Mutating an antibody Fv against a PqqD family protein

The surface this antibody covers on its target, a PqqD family protein from Streptomycetaceae, is made of helices, short strands and the loops between them. One side is rich in glycine and alanine, while the other carries larger nonpolar side chains, including tryptophan and methionine.

Target sequence: MREDEEMWTRVRPVSGVTGSVGAGGTLELRRDATGARWTGGASAAAMWIALQQHGWRLDATAIDLGRAWGMDPLLVRVALGRWVDELLEQGVVEDASEPCLRNNPPGGLSEQS

Starting design: VH: QVQLVQSGAEVKKPGASVKVSCKAFGYTFTDYLMHWVRQAPGQGLEWVGWIDAEDGETNYAQKFQGRVTMTRDTSISTAYMELSRLRSDDTAVYYCARLSYDTNFLHRDAYWGQGTMVTVSS VL: DIQMTQSPSSVSASVGDRVTIACRASQSVIFDLNWYQQRPGKAPQLLIYAASKLKSGVPSRFSGSGSGTDFTLTINSLQPEDFATYYCQQDFSSPYTFGGGTKLEIK

In silico complex, binder last:
């Protein structure tokens, strides 16, 4: 995705990546197969949890965090996008902005709601 | 009221060890991490590590790995930091601190002990 | 490890002045950036957490801004009690490193 034309709208964790919130509210991400680890503080933990709660959609996540944090949601969206870019580069998450070419997207089943 | 009270000043020779205590009052000791931070005379603040008062899990700055040991005694709400193989550049004020973090940024409080001066000299 | 660089290392200013202190992280800490004030002979005291949130009881002349790698502490209308050393600290990833400090001297 291109930042100046179209920003990430949705991501998903790469298969085999798990996250947990540890002591002091910190985030730990781990790739199960390799044991590779990434860590983050309270902002990262909150972003990860909120992404999961909002179906990994960046705009909805930023709105919710902006409300919860008492921060401008546009500022939160920028910070979230930058962190997600890093996660994409590190192979922790992958782009899920469009229905993929897998032929059977979840939305195509129409049974989820 | 939250209060952290540290043990008194120590004078040590190079190669010795020092153990600083930090007694907690006014809160549930096992609910929080205890951080240790030091400050050499005329210098800035340096994070040493933390201990989870509940289960004793620790996390140390790499610089201190192998020389620092943090422990706690939950029966007396006291955290300890032991630094071994002391050098003259370990001369510093050592602080314990309870730093409260949450993922919602609603409130954050920081409580610091009064500091313990550790002097390492021949 | 994340290195925190503060500038300037010292400032001399008059009562009523506006002072700005900068803090740069060697990699993104998102909003996980705290500001502490330390007066001579005292333990540090938290002023600002999460880059911009004022700790309860801190005067509104203190403000923080920034995200990612670049952060600013601003003191508006400097008061005599504000002379101290100011430190930024990231709590994004262990070790939770501090900046080198900025000594504020009031004329």
């Amino acid at each position: 995705m291109r930042e100046d034309e179209e920003m990430w709208t949705r991501v998903r964790p790469v298969s085999g990546v798990t996250g947990s919130v540890g002591a002091g509210g910190t985030l730990e991400l781990r790739r199960d197969a390799t044991g590779a680890r990434w860590t983050g503080g309270a902002s990262a933990a909150a972003m990860w949890i909120a992404l999961q709660q909002h179906g990994w959609r960046l705009d909805a996540t930023a709105i919710d965090l902006g409300r919860a944090w008492g921060m401008d949601p546009l500022l939160v969206r920028v910070a979230l996008g930058r962190w997600v870019d890093e996660l994409l580069e590190q192979g922790v998450v992958e782009d899920a902005s469009e229905p993929c070419l897998r032929n059977n997207p979840p939305g195509g089943l129409s049974e989820q709601s | 009221q939250v209060q952290l009270v540290q043990s008194g000043a120590e004078v040590k020779k190079p190669g010795a060890s020092v153990k600083v205590s930090c007694k907690a009052f006014g809160y549930t000791f096992t609910d929080y991490l205890m951080h240790w931070v030091r400050q050499a005379p005329g210098q800035g603040l340096e994070w040493v590590g933390w201990i989870d008062a509940e289960d004793g899990e620790t996390n140390y700055a790499q610089k201190f790995q192998g020389r620092v040991t943090m422990t706690r005694d939950t029966s007396i709400s006291t955290a300890y930091m032991e630094l071994s193989r002391l050098r003259s550049d370990d001369t510093a004020v050592y602080y314990c601190a309870r730093l409260s973090y949450d993922t919602n940024f609603l409130h954050r409080d920081a409580y610091w002990g009064q500091g313990t001066m550790v002097t390492v000299s021949s | 490890d994340i290195q925190m660089t503060q500038s300037p290392s010292s400032v001399s200013a008059s009562v009523g002045d506006r002072v700005t202190i900068a803090c740069r992280a060697s990699q993104s800490v998102i909003f996980d950036l705290n500001w502490y004030q330390q007066r001579p002979g005292k333990a540090p005291q938290l002023l600002i957490y999460a880059a911009s949130k004022l700790k309860s009881g801190v005067p509104s002349r203190f403000s923080g801004s920034g995200s990612g790698t670049d952060f600013t502490l601003t003191i508006n209308s400097l008061q005599p009690e504000d002379f101290a050393t100011y430190y930024c600290q990231q709590d994004f990833s262990s070790p939770y490193t501090f900046g080198g400090g900025t000594k504020l001297e009031i004329k």

Structures and effects alike come from computer prediction, with nothing measured in the lab. Binder residues carry the prefix VH or VL, and residues without one belong to the target. Numbering runs sequentially along each chain, not by an antibody scheme. Each mutant is made from and compared with the working design, the best one so far.

1. What happens when VH Leu99 to Asp is paired with VL Lys53 to Arg? The predicted effect is negative. VL Lys53, in CDR-L2, hydrogen-bonds to the backbone of Trp69 and lies against Met71, whereas arginine only rests on Trp69. VH position 99 makes no steady target contact with either side chain, but further along CDR-H3, VH Thr103 loses its hydrogen bond to Trp69 and VH Phe105 leaves Ser43 and Trp69. Either mutation could be responsible, and neither is kept.

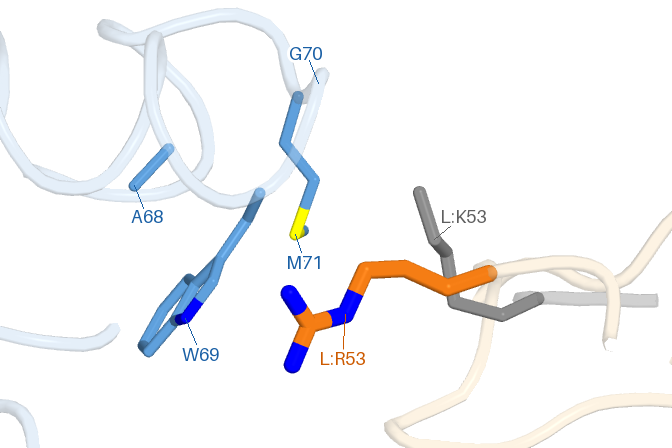
VL Lys53 to Arg beside Trp69 and Met71, with the old side chain gray, the new one orange and target residues blue. The close-ups each come from a single predicted structure, whose polar contacts are dashed; the discussion ignores those that don't recur across predictions.

2. How does VH Leu33 to Tyr fare in CDR-H1? It is disfavored by the calculation. Both side chains touch Ala23, but with tyrosine the antibody shifts, and CDR-H3 gives up the same contacts with Ser43 and Trp69. The larger ring may be hard to fit without moving the rest of the interface.

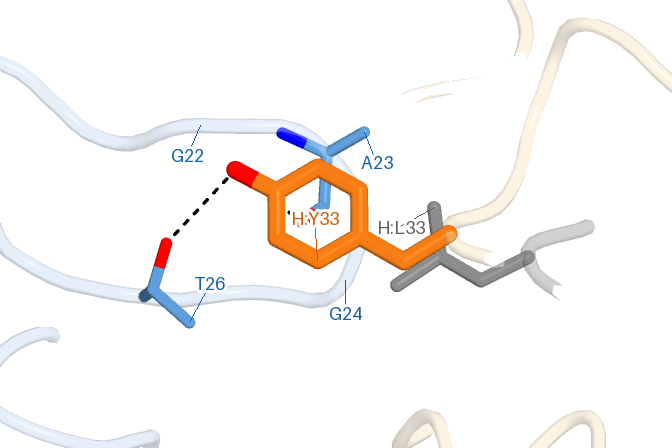
VH Leu33 to Tyr near Gly22, Ala23, Gly24 and Thr26.

3. What does VL Asp32 to Ser do in CDR-L1? It is predicted to diminish binding greatly. The aspartate sits against Gly41, Ala42 and Ser43, hydrogen-bonding to the backbone of the last two and to the Ser43 side chain. A helix begins here, and the exposed NH groups at the start of a helix suit a negative charge. Serine is probably too short, and lacks the charge, to do the same job. The mutant cannot be placed on the target with confidence.

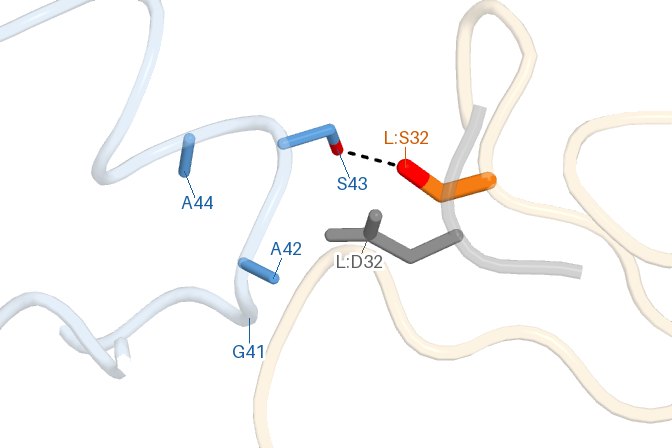
VL Asp32 to Ser beside Gly41, Ala42, Ser43 and Ala44.

4. And VL Asp32 to Leu? This is computed to be very unfavorable, again with no reliable bound arrangement. Leucine branches much as aspartate does, but its side chain cannot form hydrogen bonds, which suggests that filling the space is not enough.

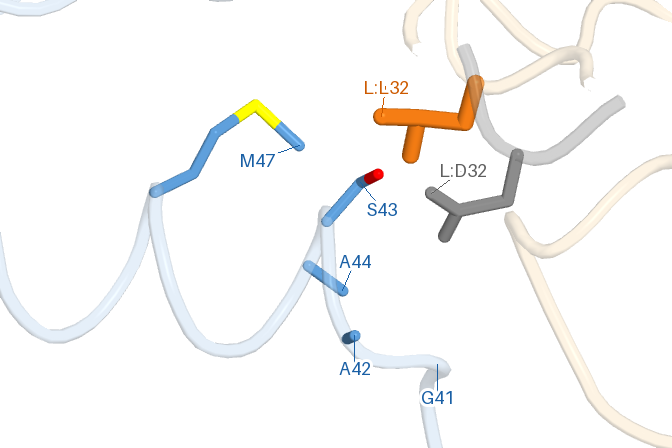
VL Asp32 to Leu with Gly41 through Ala44 and Met47.

5. What follows from VH Trp50 to Ile in CDR-H2? The predicted effect is strongly negative. Neither residue touches the target steadily here, so direct contacts do not explain the result. The antibody shifts and loses CDR-H3 contacts with Ser43 and Trp69, though VH Tyr101 reaches Ala42 and VL Phe92 reaches Trp83. The tryptophan may support the neighboring binding loops.

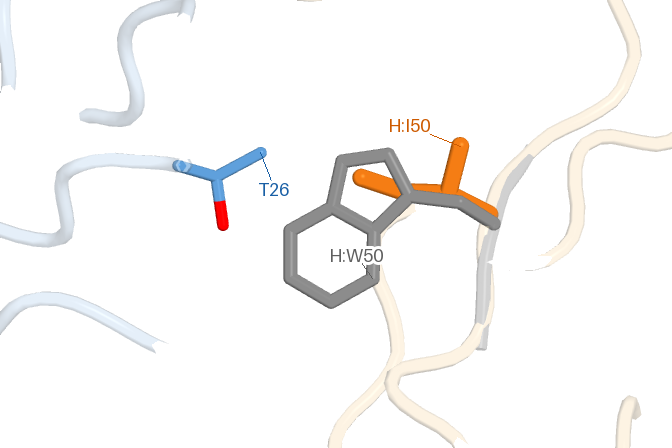
VH Trp50 to Ile near Thr26, with the old binder laid onto the new pose.

6. How is VL Phe31 to Leu received in CDR-L1? The calculation strongly disfavors it. The phenylalanine ring nestles among Trp69, Met71, Val76 and Ala79, and with leucine the antibody's placement becomes uncertain. Leucine is also nonpolar, so this patch seems to need the size or flat face of the ring.

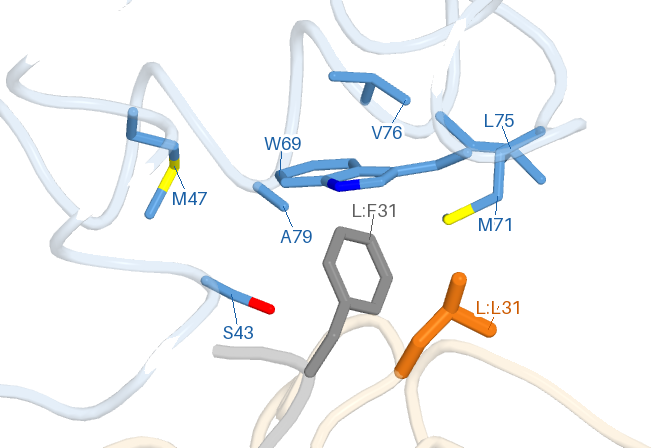
VL Phe31 to Leu among Trp69, Met71, Val76 and Ala79.

7. What comes of VH Asn104 to Pro with VL Asp91 to Ser? The pair is predicted to diminish binding sharply. VH Asn104 only grazes Ala68 and Trp69, while proline settles against Trp69. VL position 91, in CDR-L3, just brushes Gly41 before and after. The antibody moves, gaining contacts with Trp38, Ala68 and Trp83, but VH Thr103 loses its bond to Trp69, and both VH Phe105 and VL Ile30 leave Ser43. Proline may distort CDR-H3, although the two mutations cannot be judged separately.

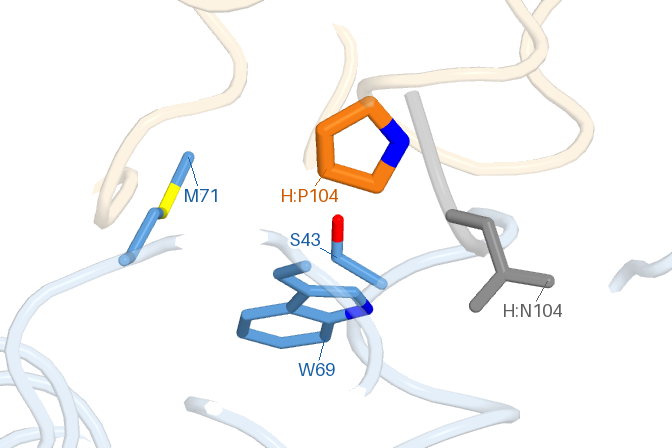
VH Asn104 to Pro near Ser43, Trp69 and Met71, with the old binder laid onto the new pose.

8. What about VH Asn104 to Gln alone? It is predicted to boost binding, and this mutant replaces the starting sequence as the working design. Where asparagine made only glancing contact, glutamine hydrogen-bonds to Trp69 through its own backbone. VH Tyr101 gains Ala42 and VH Leu106 gains Ala42 and Trp69, while VH Phe105 leaves Ser43 and Trp69. The longer side chain probably acts indirectly, by letting CDR-H3 settle differently.

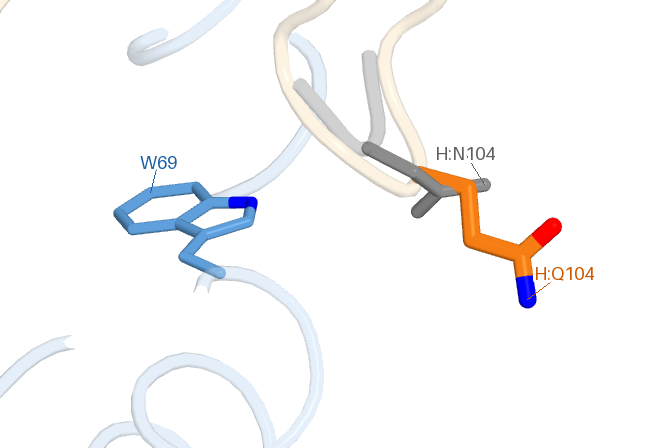
VH Asn104 to Gln beside Trp69.

9. How do VL Asp32 to Gly and VL Ser93 to Asp perform together? They are computed to be highly unfavorable, and no trustworthy complex emerges. Glycine has no side chain to replace the aspartate's hydrogen bonds with Ser43, while VL Ser93 had only skimmed Thr39. The single mutants at VL position 32 make glycine the likelier cause, though the new charge in CDR-L3 may contribute.

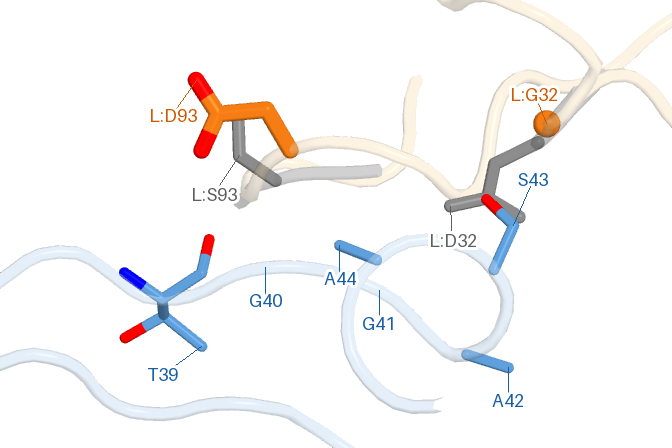
VL Asp32 to Gly and VL Ser93 to Asp along Thr39 through Ala44.

10. What is the effect of VL Asp91 to Gly with VL Tyr96 to Lys? The predicted effect is large and negative, leaving the antibody's position unresolved. The original CDR-L3 residues scarcely reach Gly41 and Thr26, respectively, so lost contacts explain little. Removing an acid and a ring while adding a positive charge may disturb the loop itself.

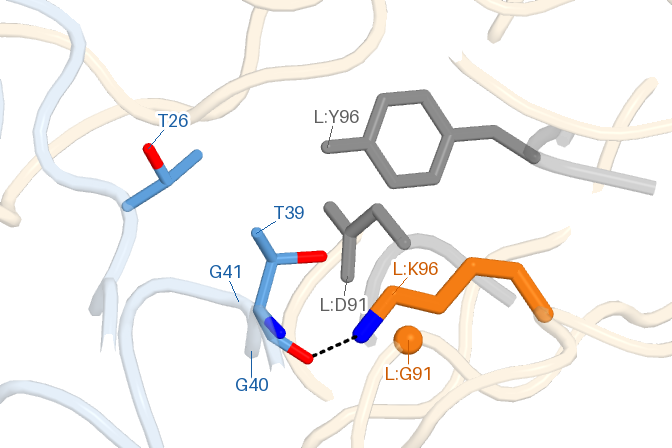
VL Asp91 to Gly and VL Tyr96 to Lys near Thr26, Thr39, Gly40 and Gly41.

11. Where does VL Ile30 to Leu lead? It is favored by the calculation and joins the working design. Leucine keeps the isoleucine's contacts with Ser43, Ala44 and Trp83 but gives up Met47, which neighboring VL Phe31 picks up. VH Tyr101 loses Ala42. The contacts show no obvious net gain, but moving the side chain's branch point may let CDR-L1 fit the helices more comfortably.

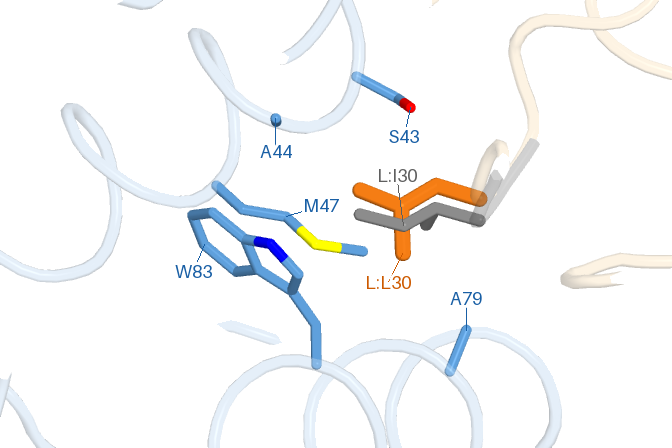
VL Ile30 to Leu among Ser43, Ala44, Met47 and Trp83.

12. What results from VH Tyr101 to Thr plus VL Asp32 to Val? The combination is heavily disfavored by the calculation and yields no dependable structure of the complex. VH Tyr101 lies on Gly24 and Gly25 and hydrogen-bonds to the Gly25 backbone, a reach that threonine probably lacks. Valine cannot reproduce the aspartate's bonds to Ala42 and Ser43. The share owed to each mutation is unknown.

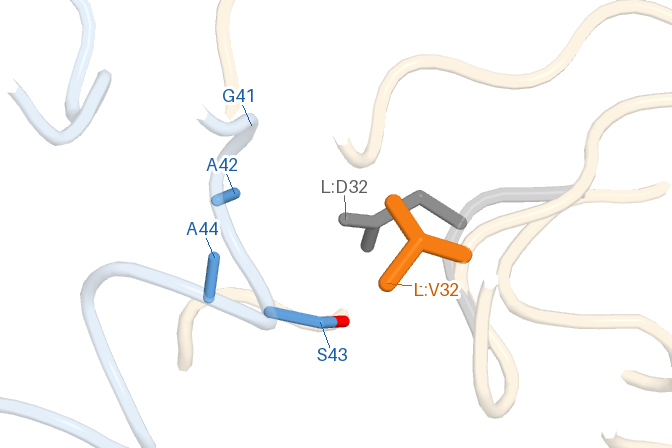
VL Asp32 to Val beside Gly41, Ala42, Ser43 and Ala44.

13. How does VL Phe31 to Asp turn out? It is predicted to diminish binding severely. In the working design, the phenylalanine touches Ser43, Met47, Trp69, Met71 and Ala79, and its backbone hydrogen-bonds to Ser43. The mutant finds no convincing placement, plausibly because a small charged group fills little of this greasy patch and is costly to take out of water.

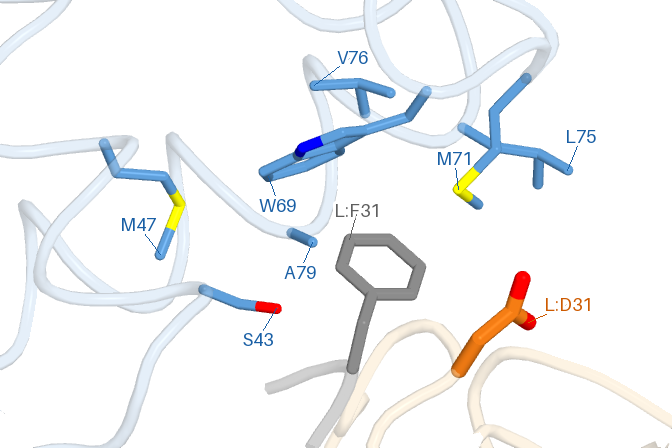
VL Phe31 to Asp among Ser43, Met47, Trp69, Met71 and Ala79.

14. What if VH Gln104 to Val accompanies VL Phe31 to Val? The result is computed to be very unfavorable, with the bound geometry left in doubt. One mutation replaces the residue whose backbone bonds to Trp69, and the other removes the ring from the nonpolar patch. Losing the ring could be enough, judging by leucine and aspartate there, but valine at VH position 104 is not tested alone.

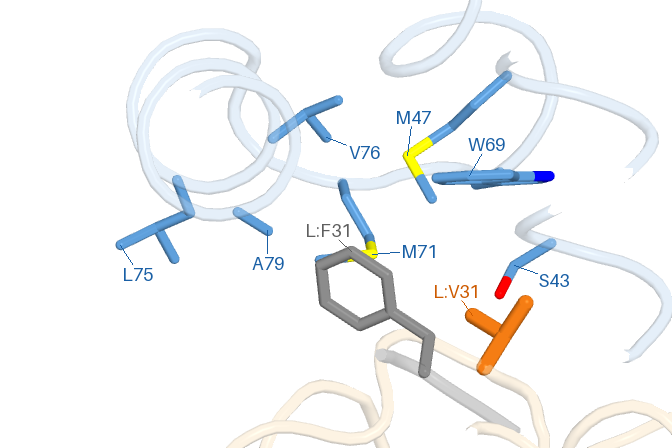
VL Phe31 to Val among Ser43, Met47, Trp69, Met71 and Ala79.

15. What do VL Ser28 to Asn and VL Phe92 to Gln bring? The predicted effect is positive, and both enter the working design. VL Ser28 has no steady partner, whereas asparagine touches and hydrogen-bonds to Glu86. In CDR-L3, glutamine keeps the phenylalanine's contact with Gly40 and its backbone-to-backbone bond with Gly41. VL Leu30 regains Met47, and VL Phe31 trades Met47 for Val76. The new bond to Glu86 is a plausible reason, but neither mutation can be credited alone.

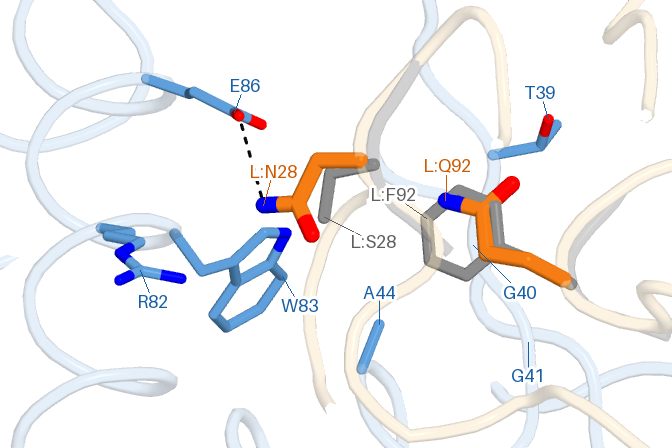
VL Phe92 to Gln and VL Ser28 to Asn with Gly40, Gly41, Trp83 and Glu86.

16. What does VH Arg108 to His do in CDR-H3? The predicted effect is about neutral, so the working design keeps arginine. That residue only brushes Ala42, and histidine makes no steady contact, as might be expected at the edge of the interface. VH Tyr101 gains Ala42 and VL Phe31 gains Met47, without a clear benefit.

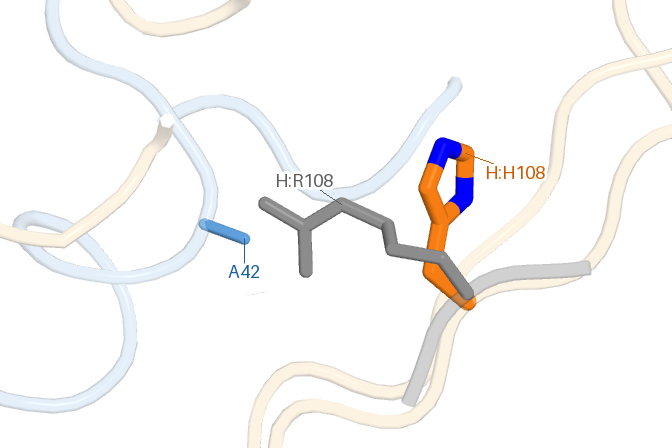
VH Arg108 to His near Ala42.

The best design overall carries VH Asn104 to Gln, VL Ser28 to Asn, VL Ile30 to Leu and VL Phe92 to Gln. The calculation favors it over the start by a wide margin and models its interface with confidence.

Final design: VH: QVQLVQSGAEVKKPGASVKVSCKAFGYTFTDYLMHWVRQAPGQGLEWVGWIDAEDGETNYAQKFQGRVTMTRDTSISTAYMELSRLRSDDTAVYYCARLSYDTQFLHRDAYWGQGTMVTVSS VL: DIQMTQSPSSVSASVGDRVTIACRASQNVLFDLNWYQQRPGKAPQLLIYAASKLKSGVPSRFSGSGSGTDFTLTINSLQPEDFATYYCQQDQSSPYTFGGGTKLEIK

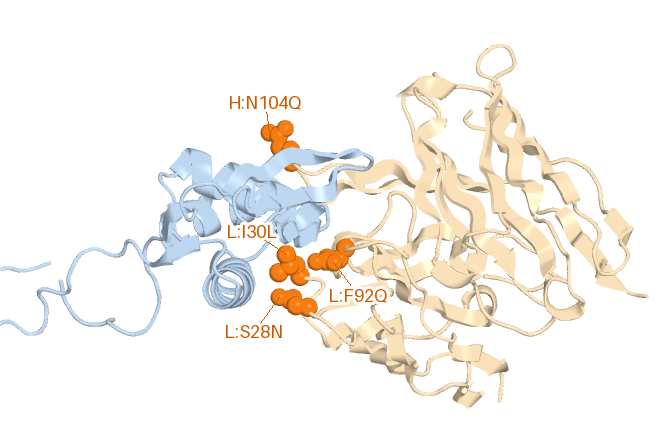
The whole final complex, with the target pale blue, the binder pale orange and side chains that differ from the start as orange spheres.

Against this target, the predictions favor an interface built around CDR-L1. They call for aspartate at VL 32 to meet the helix start at Ala42 and Ser43, phenylalanine at VL 31 to cover Trp69, Met71, Val76 and Ala79, and leucine over isoleucine at VL 30, beside Trp83. VL Asn28 and VL Gln92 are favored as a pair, bonding to Glu86 and the Gly41 backbone. Glutamine is preferred at VH 104, where its backbone bonds to Trp69, a residue also held by VH Leu106 and VL Lys53.

The predictions argue against small neutral or nonpolar replacements for VL Asp32, smaller or charged replacements for VL Phe31, and tyrosine at VH 33. They also advise care with residues that hardly meet the target, since isoleucine at VH 50 and both double mutants involving VL Asp91 are strongly disfavored.